# Substitutions in an antibody Fv modelled against a bacterial cupin type-2 domain-containing protein

Target: MKTATEVVKLDHVISDLLPSCQTGSVEVQRDIPHHEHEPHTHPCDELLHVIRGSITFYIDGEPFTCFKGDRLSLKRNTPHSSKAGPNGCTYVIAVLKS

Starting Fv: VH: QVQLQQSGPGLVKPSGTLSLTCAVSGASSSSSYYDSWVRQSPGRGLEWIGGISYTGKTRYSPSLKSRVTMSVDQPKNQFSLHLTSVTAADTAVYYCARQHFTDVYWGQGTLVTVSS VL: DIQLTQSPSSLSVSVGDRVTITCRASQAIRVLLAWYQQKPGKAPKLLLYAAIHLHSGVPSRFSGSGSGTDFTLTISSLQPEDFATYYCQHTQGNRFFGGGTKVEIK

Predicted structure:
Amino acid sequence: MKTATEVVKLDHVISDLLPSCQTGSVEVQRDIPHHEHEPHTHPCDELLHVIRGSITFYIDGEPFTCFKGDRLSLKRNTPHSSKAGPNGCTYVIAVLKS
Amino acid sequence: QVQLQQSGPGLVKPSGTLSLTCAVSGASSSSSYYDSWVRQSPGRGLEWIGGISYTGKTRYSPSLKSRVTMSVDQPKNQFSLHLTSVTAADTAVYYCARQHFTDVYWGQGTLVTVSS
Amino acid sequence: DIQLTQSPSSLSVSVGDRVTITCRASQAIRVLLAWYQQKPGKAPKLLLYAAIHLHSGVPSRFSGSGSGTDFTLTISSLQPEDFATYYCQHTQGNRFFGGGTKVEIK
């Protein structure tokens, strides 16, 4: 059995993105290379943290390319779209409810 | 494949308005882009004029801001540049460009000469 | 406003040479910088985005480095098709270009 050579400390990511006093959820999203998400909005504020690979967002019409360790704040009802880079992207999404 | 085709007059009189249009064609599955106009005076470097997002939000170079407007016609998949009160200093090759995430597509260039 | 200063303004070089071009931003811009190649009579061609990442189809002899204010484009072994003018560009906000670096034969 192969031992883990890289571990993401999930409790640290959750604590940074979703403080204990904040109701919400945390999702892990994996996009395959060049996968594209069409423009859309969400009713809640979101915080994104890239774990691996790269992704380019359009946020309110402006492009932002994010790599490992980058964080991105998305205010509710802000139009956005994305496209994963040539090596795909794995990122965490904290949804901040109420 | 994405192609950008420029159109507009190549000769403009001093104090007149330079108007160019960029028509985008080819296969594209995305509605997200950022459109730009760039110019290059003879023997000189590239100068960013301004940009307009697919949402219609604009940003213009401060040195040209008082004379520039840009627009997007989404149904026709076109975007346009208008530069007013032109002088000989505005003579240049004008390029349109569309950024689609990390890809950038360029028009063929249009030499615009400002002359009496 | 963020200004980009390229150096040198021109280079005279031979095929096979290692070429280094620099771009300095007036303020820290993280990795928000692209490199372009332009040949006479042609539109610019994107080489690198986010300072160090090769655009699709760009040969591996091109590489970028830097973050913050100081950026470098390197051609490890110049080829005949690499004689051109090179520009850096800030890729957010006011997307100004550097002044350009002309790479010439000899």

The site lay mainly on the target's strands and included exposed aromatics (Tyr58, Phe64, Phe67), acidic residues (Glu36, Glu62, Asp70) and the loop at Asp60 and Gly61. The heavy chain sat around Tyr58, while the light chain reached Glu62, Phe64, Phe67 and Asp70.

Structures and outcomes alike were computed by a predictive model, with nothing measured in the lab. Binder residues carry H: (heavy) or L: (light), target residues have no prefix, and numbering is sequential along each chain. Each step was compared with the reference, the best design up to that point.

## H:Thr55Leu + L:Gln92Lys

In the starting design, H:Thr55 in CDR-H2 grazed Asp60 and Gly61, and L:Gln92 in CDR-L3 rested on Phe64. The pair scored above the start and became the reference. H:Leu55 packed against Asp60, Gly61 and Pro79, whereas L:Lys92 made no lasting contact. Nearby, H:Tyr54 reached Pro39 and H:Lys57 formed a salt bridge with Asp60. The longer leucine plausibly filled space that threonine had left open, although neither substitution was tried alone.

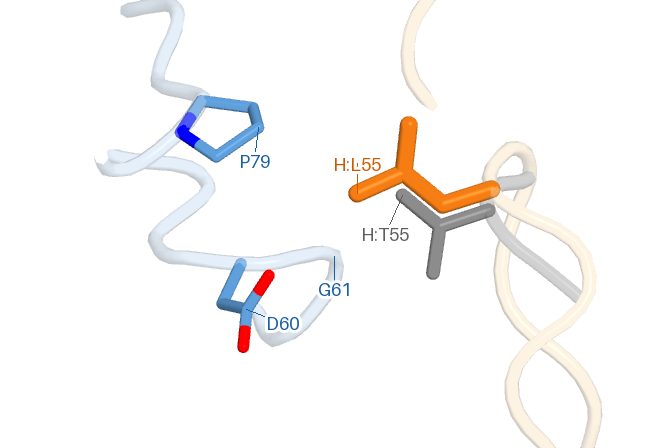
H:Thr55Leu beside Asp60, Gly61 and Pro79, with the old side chain gray, the new one orange and target residues blue. In every panel, a dashed line is a polar contact in that particular model; only those that persist from model to model count as bonds in the text.

## H:Ser32Pro

H:Ser32 in CDR-H1 lay against Tyr58 and hydrogen-bonded to Ser81. The proline variant was predicted to bind far worse. It still touched Tyr58, but the Ser81 bond was gone and H:Tyr54 left Pro39. Proline has no hydroxyl and restricts the backbone, and either property could have mattered.

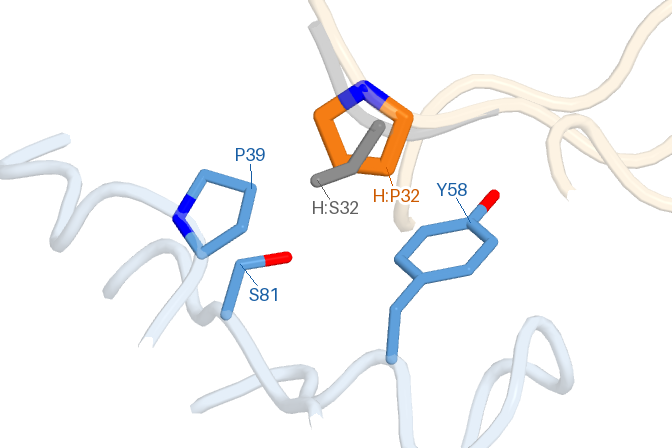
H:Ser32Pro with Pro39, Tyr58 and Ser81.

## H:Tyr54Thr + H:Leu55Ile

These CDR-H2 neighbors covered a broad patch, H:Tyr54 meeting Pro39, Tyr58 and Gly61, and H:Leu55 meeting Asp60, Gly61 and Pro79. Replacing both was computed to be unfavorable. Threonine held no stable contact, isoleucine only brushed Asp60, and the salt bridges to Asp60 and Glu62 were lost. The β-branched replacements probably lacked the reach to cover this surface.

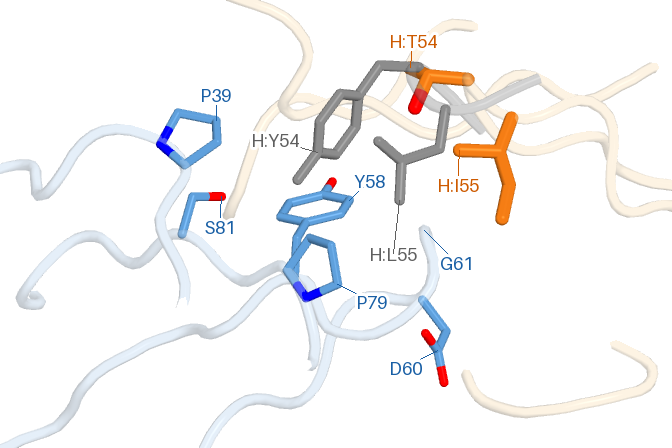
H:Tyr54Thr + H:Leu55Ile with Pro39, Tyr58, Asp60, Gly61 and Pro79.

## H:Tyr34Pro + H:Thr102Leu

H:Tyr34 in CDR-H1 packed against Glu62 and Pro63, while H:Thr102 in CDR-H3 lay at the edge of Thr56 and Thr65. This variant scored far below the reference. It could not be placed reliably on the target, so contacts offered no explanation. Proline may have distorted CDR-H1, but the leucine could also have contributed.

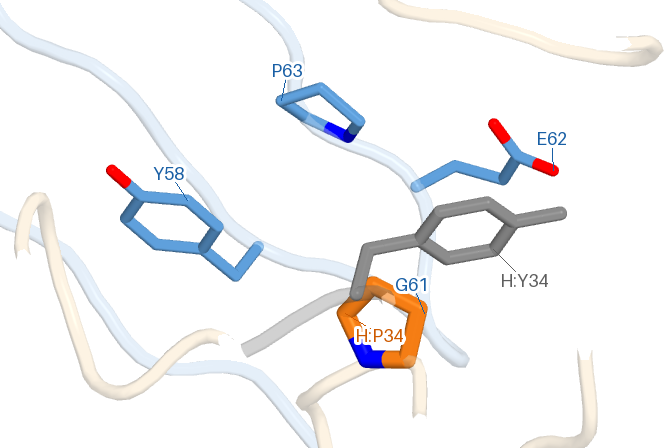
H:Tyr34Pro with Tyr58, Gly61, Glu62 and Pro63.

## H:Ser31Pro + H:Phe101Leu

H:Ser31 in CDR-H1 hydrogen-bonded to Glu38. H:Phe101 in CDR-H3 lay across Thr56, Tyr58, Ser82 and Lys83, with a backbone hydrogen bond to Tyr58. The double substitution was predicted to bind worse. In a shifted pose, proline met Pro39 instead of Glu38, and H:Ser32 lost Ser81. Leucine retained Tyr58 and Lys83 and reached Glu36, but left Thr56 and Ser82. A flat ring may cover these strands better, though the proline's share remained unknown.

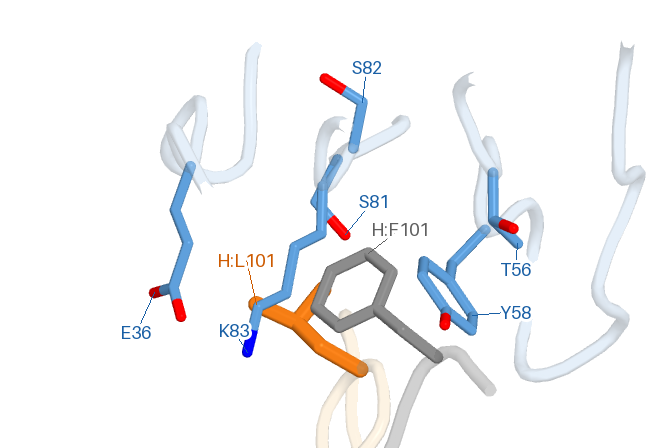
H:Phe101Leu with Glu36, Thr56, Tyr58, Ser82 and Lys83.

## H:Ser53Leu + L:His53Ser

H:Ser53 in CDR-H2 touched Gly61, and L:His53 in CDR-L2 leaned on Phe67. The result scored below the reference. Leucine kept the Gly61 contact, but serine lost Phe67 and only skimmed Pro86. The binder also moved, taking H:Ser32 and H:Tyr54 off Tyr58. Removing a ring from Phe67 and adding bulk beside Gly61 were both possible causes.

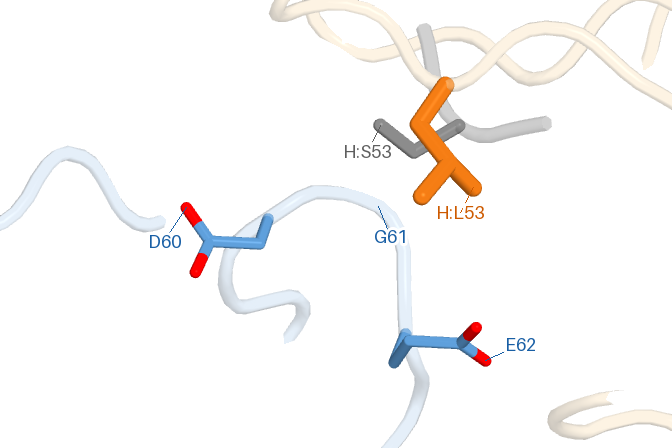
H:Ser53Leu with Asp60, Gly61 and Glu62.

## H:Tyr54Thr

Here H:Tyr54, which spanned Pro39, Tyr58 and Gly61, was replaced on its own. The substitution was computed to be unfavorable. Threonine again found no stable partner, and H:Leu55 lost Pro79. Removing the tyrosine was thus enough to lower the prediction without H:Leu55Ile, probably because its ring both covered the target and supported its neighbor.

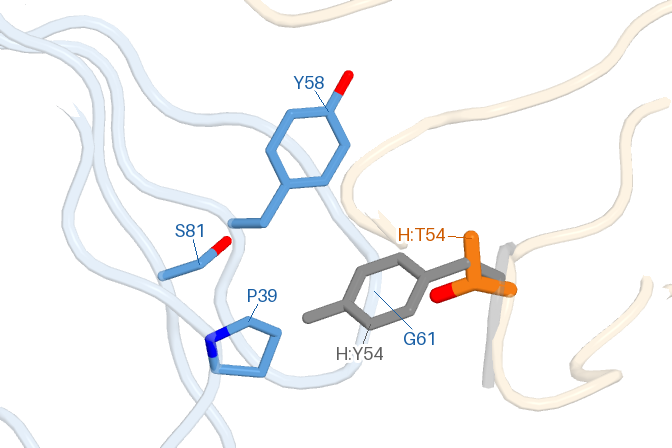
H:Tyr54Thr with Pro39, Tyr58, Gly61 and Ser81.

## H:Ser32Arg

Arginine replaced the small H:Ser32, which sat against Tyr58 and bonded to Ser81. Predicted binding was far worse, and the modelled placement was too uncertain to interpret. Although Glu36 and Glu38 lay nearby, the space occupied by serine was probably too tight for a long, charged side chain.

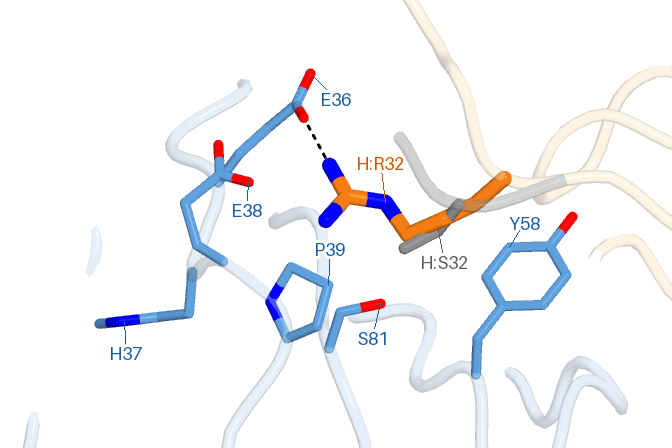
H:Ser32Arg with Glu36, Glu38, Pro39, Tyr58 and Ser81.

## H:Ser31Asn + H:Ser32Gly

These adjacent serines supplied hydrogen bonds to Glu38 and Ser81, respectively. Together the substitutions scored below the reference. Asparagine bonded to Glu36, made a backbone bond to Ser81 and packed against Glu38 and Pro39, while glycine scarcely reached Tyr58 or Ser81. The added contacts apparently could not offset the missing H:Ser32 hydroxyl or a more flexible loop.

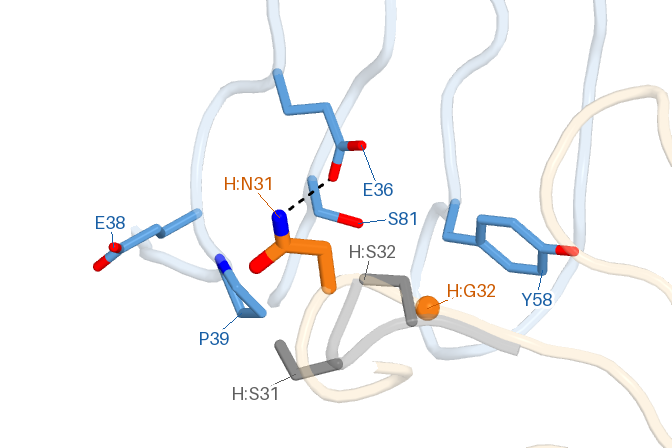
H:Ser31Asn + H:Ser32Gly with Glu36, Glu38, Pro39, Tyr58 and Ser81.

## H:Ser31Gly + L:Arg95Met

H:Ser31 bonded to Glu38, and L:Arg95 in CDR-L3 formed a salt bridge with Glu62 while resting on Pro63. The variant was predicted to bind worse. Neither new residue stayed in contact with the target. Methionine is long but uncharged, and glycine has no hydroxyl, so each change left a carboxylate without its former partner, a likely cost.

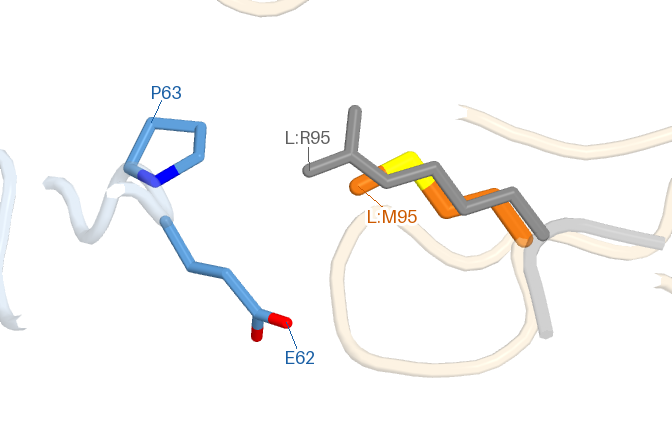
L:Arg95Met with Glu62 and Pro63.

## H:Ser32Thr

Threonine added a single methyl group to H:Ser32, the partner of Tyr58 and Ser81. The change was computed to be unfavorable. The new side chain met Pro39 and lost both earlier contacts, despite retaining a hydroxyl. This suggested that the Ser81 bond depended on a close fit as well as on the right chemical group.

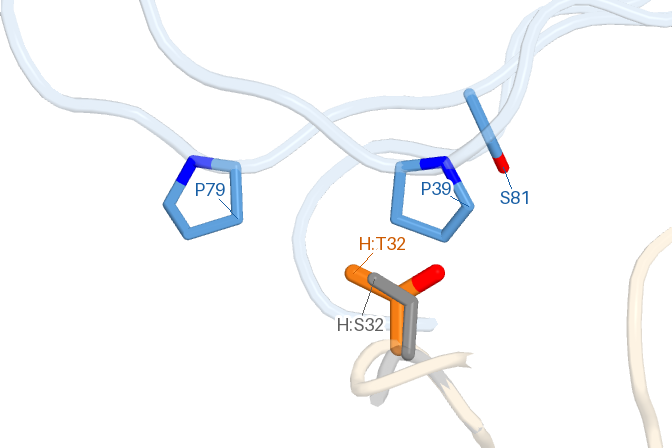
H:Ser32Thr with Pro39, Pro79 and Ser81, the old binder overlaid on the new pose.

## H:Ser32Gln + L:Ala50His

Both original residues were small and lay against aromatics, H:Ser32 at Tyr58 and L:Ala50 in CDR-L2 at Phe67. The pair scored far below the reference, and no dependable complex emerged. Crowding by glutamine would fit the other H:Ser32 results, but the histidine's effect could not be separated.

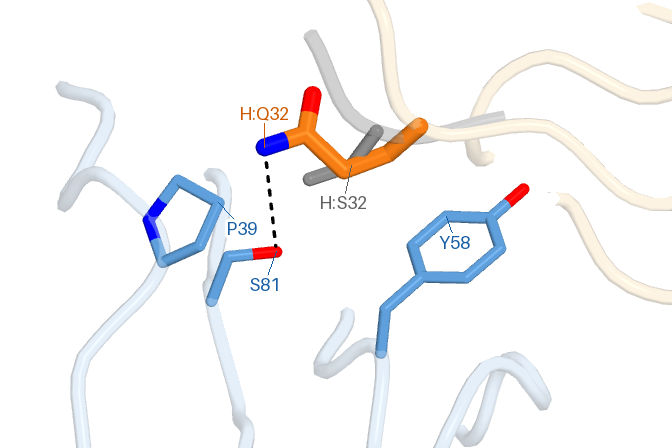
H:Ser32Gln with Pro39, Tyr58 and Ser81.

## L:His53Phe

L:His53 packed against Phe67 through its polar imidazole ring. With phenylalanine there, the Fv was predicted to bind better and became the reference. The new ring contacted both Phe67 and Pro86, and its larger, nonpolar face probably suited that hydrophobic pair. The pose also shifted: H:Ser32 moved from Tyr58 to Pro39, and H:Tyr34 from Pro63 to Gly61.

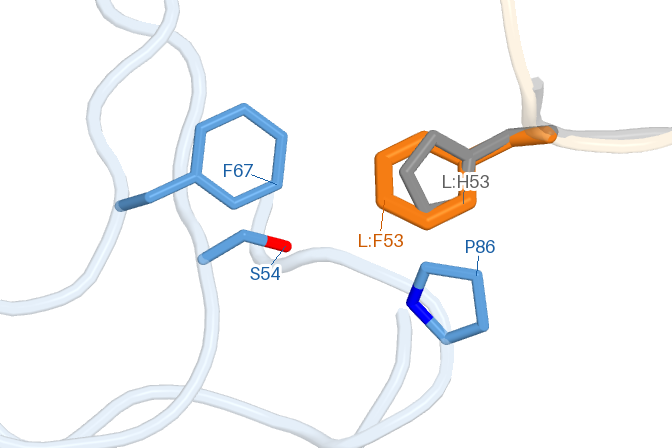
L:His53Phe with Ser54, Phe67 and Pro86, the old binder overlaid on the new pose.

## H:Tyr34Phe + L:Arg95Met

H:Tyr34 now rested on Gly61, while L:Arg95 bonded to the Gly61 backbone and paired with Glu62. This combination scored far below the reference. Phenylalanine only grazed Tyr58 and Gly61, methionine held no contact, and L:Leu32 and L:Lys92 lost Pro63. Both variants carrying L:Arg95Met had lost the salt bridge and declined, consistent with a need for positive charge, although the missing tyrosine hydroxyl may also have mattered.

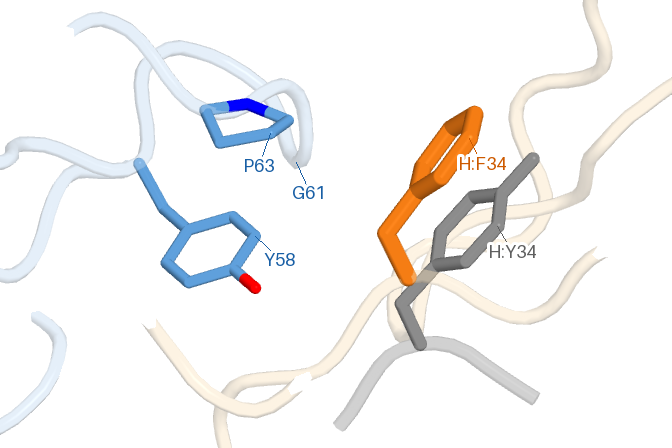
H:Tyr34Phe with Tyr58, Gly61 and Pro63.

## L:Tyr49Met + L:Ala50Gln

The framework residue L:Tyr49 made marginal contact with His34 and Pro86, as L:Ala50 did with Thr65. Their replacement was computed to be strongly unfavorable. Methionine did not engage the target, glutamine packed against Thr65 and Phe67, and CDR-H1 exchanged several partners. The local contacts did not explain so large a decline; the tyrosine may have supported CDR-L2, or glutamine may have crowded the interface.

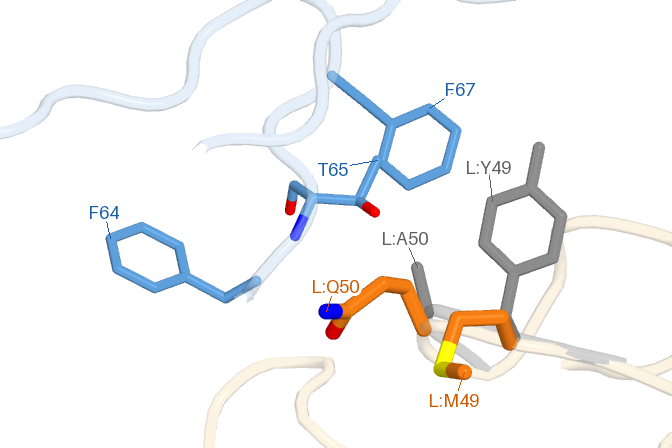
L:Tyr49Met + L:Ala50Gln with Phe64, Thr65 and Phe67, the old binder overlaid on the new pose.

## L:Leu32Glu + L:Gly93Asn

L:Leu32 in CDR-L1 touched Pro63, and L:Gly93 in CDR-L3 made a backbone hydrogen bond to Glu62. The pair scored above the reference and was carried forward. Glutamate kept Pro63 and hydrogen-bonded to both the backbone and side chain of Thr65. Asparagine preserved the Glu62 bond, and L:Lys92 gained one to the Pro63 backbone. Satisfying polar groups along this strand, which leucine could not do, was a plausible reason, although the glutamate was not tested alone.

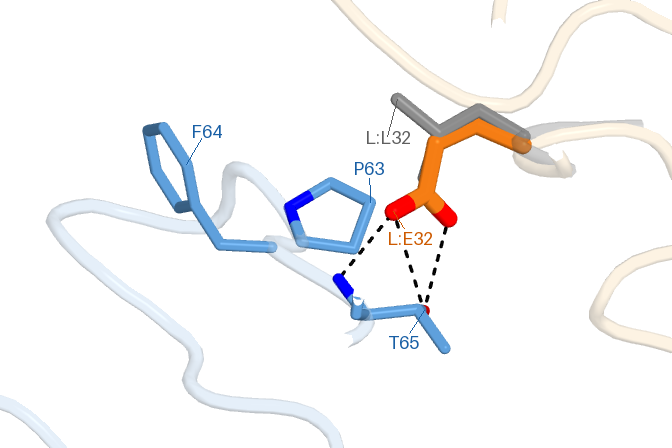
L:Leu32Glu with Pro63, Phe64 and Thr65.

## H:Thr102Asp + L:Lys92Gln

H:Thr102 now hydrogen-bonded to Lys83, while L:Lys92 bonded to the Pro63 backbone and packed against Pro63 and Phe64. The variant was predicted to bind worse and was not kept. Aspartate formed a salt bridge with Lys83, and glutamine retained Pro63 but lost Phe64. H:Ser32 also left Pro39. The new charge pair may not have repaid the lost packing or the cost of removing water from a carboxylate.

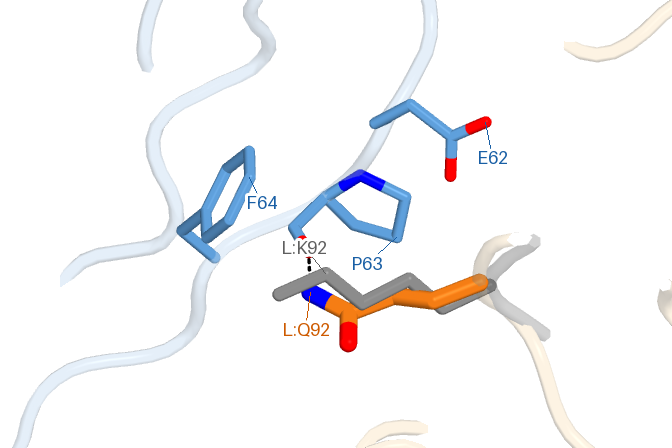
L:Lys92Gln with Glu62, Pro63 and Phe64.

## The resulting design

The best design carried H:Thr55Leu, L:Leu32Glu, L:His53Phe, L:Gln92Lys and L:Gly93Asn. It scored far above the start, and its interface was modelled with confidence.

Final Fv: VH: QVQLQQSGPGLVKPSGTLSLTCAVSGASSSSSYYDSWVRQSPGRGLEWIGGISYLGKTRYSPSLKSRVTMSVDQPKNQFSLHLTSVTAADTAVYYCARQHFTDVYWGQGTLVTVSS VL: DIQLTQSPSSLSVSVGDRVTITCRASQAIRVELAWYQQKPGKAPKLLLYAAIFLHSGVPSRFSGSGSGTDFTLTISSLQPEDFATYYCQHTKNNRFFGGGTKVEIK

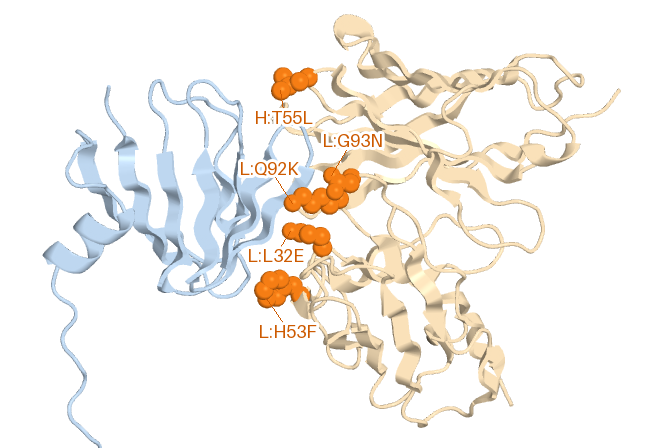
The whole final complex, with the target pale blue, the binder pale orange and side chains that differ from the start as orange spheres.

## What the predictions favor at this site

The predictions favor aromatic cover on the target's exposed surfaces: L:Phe53 over Phe67 and Pro86, H:Tyr54 at Pro39, and H:Phe101 across Tyr58, Ser82 and Lys83. They also favor serine at H:32, bonded to Ser81, where every replacement tried scored lower. Single substitutions supported the preferences at L:53, H:54 and H:32; the others rest on paired changes and modelled contacts.

Around the Asp60 loop, the favored arrangement places a long aliphatic side chain, H:Leu55, against Asp60 and Pro79, keeps H:Tyr34 on Gly61, and offers Glu62 positive charge from L:Arg95 and H:Arg59. The adjoining strand is best met by hydrogen-bonding side chains, with L:Lys92 at the Pro63 backbone and L:Glu32 at Thr65, while L:Arg30 pairs with Asp70.

The predictions argue against proline in CDR-H1, extra bulk at H:32, a short side chain at H:54 and loss of charge at L:95. Larger residues at L:50 appeared only in strongly unfavorable pairs. Added contacts, even a salt bridge, did not by themselves ensure better predicted binding when existing ones were lost.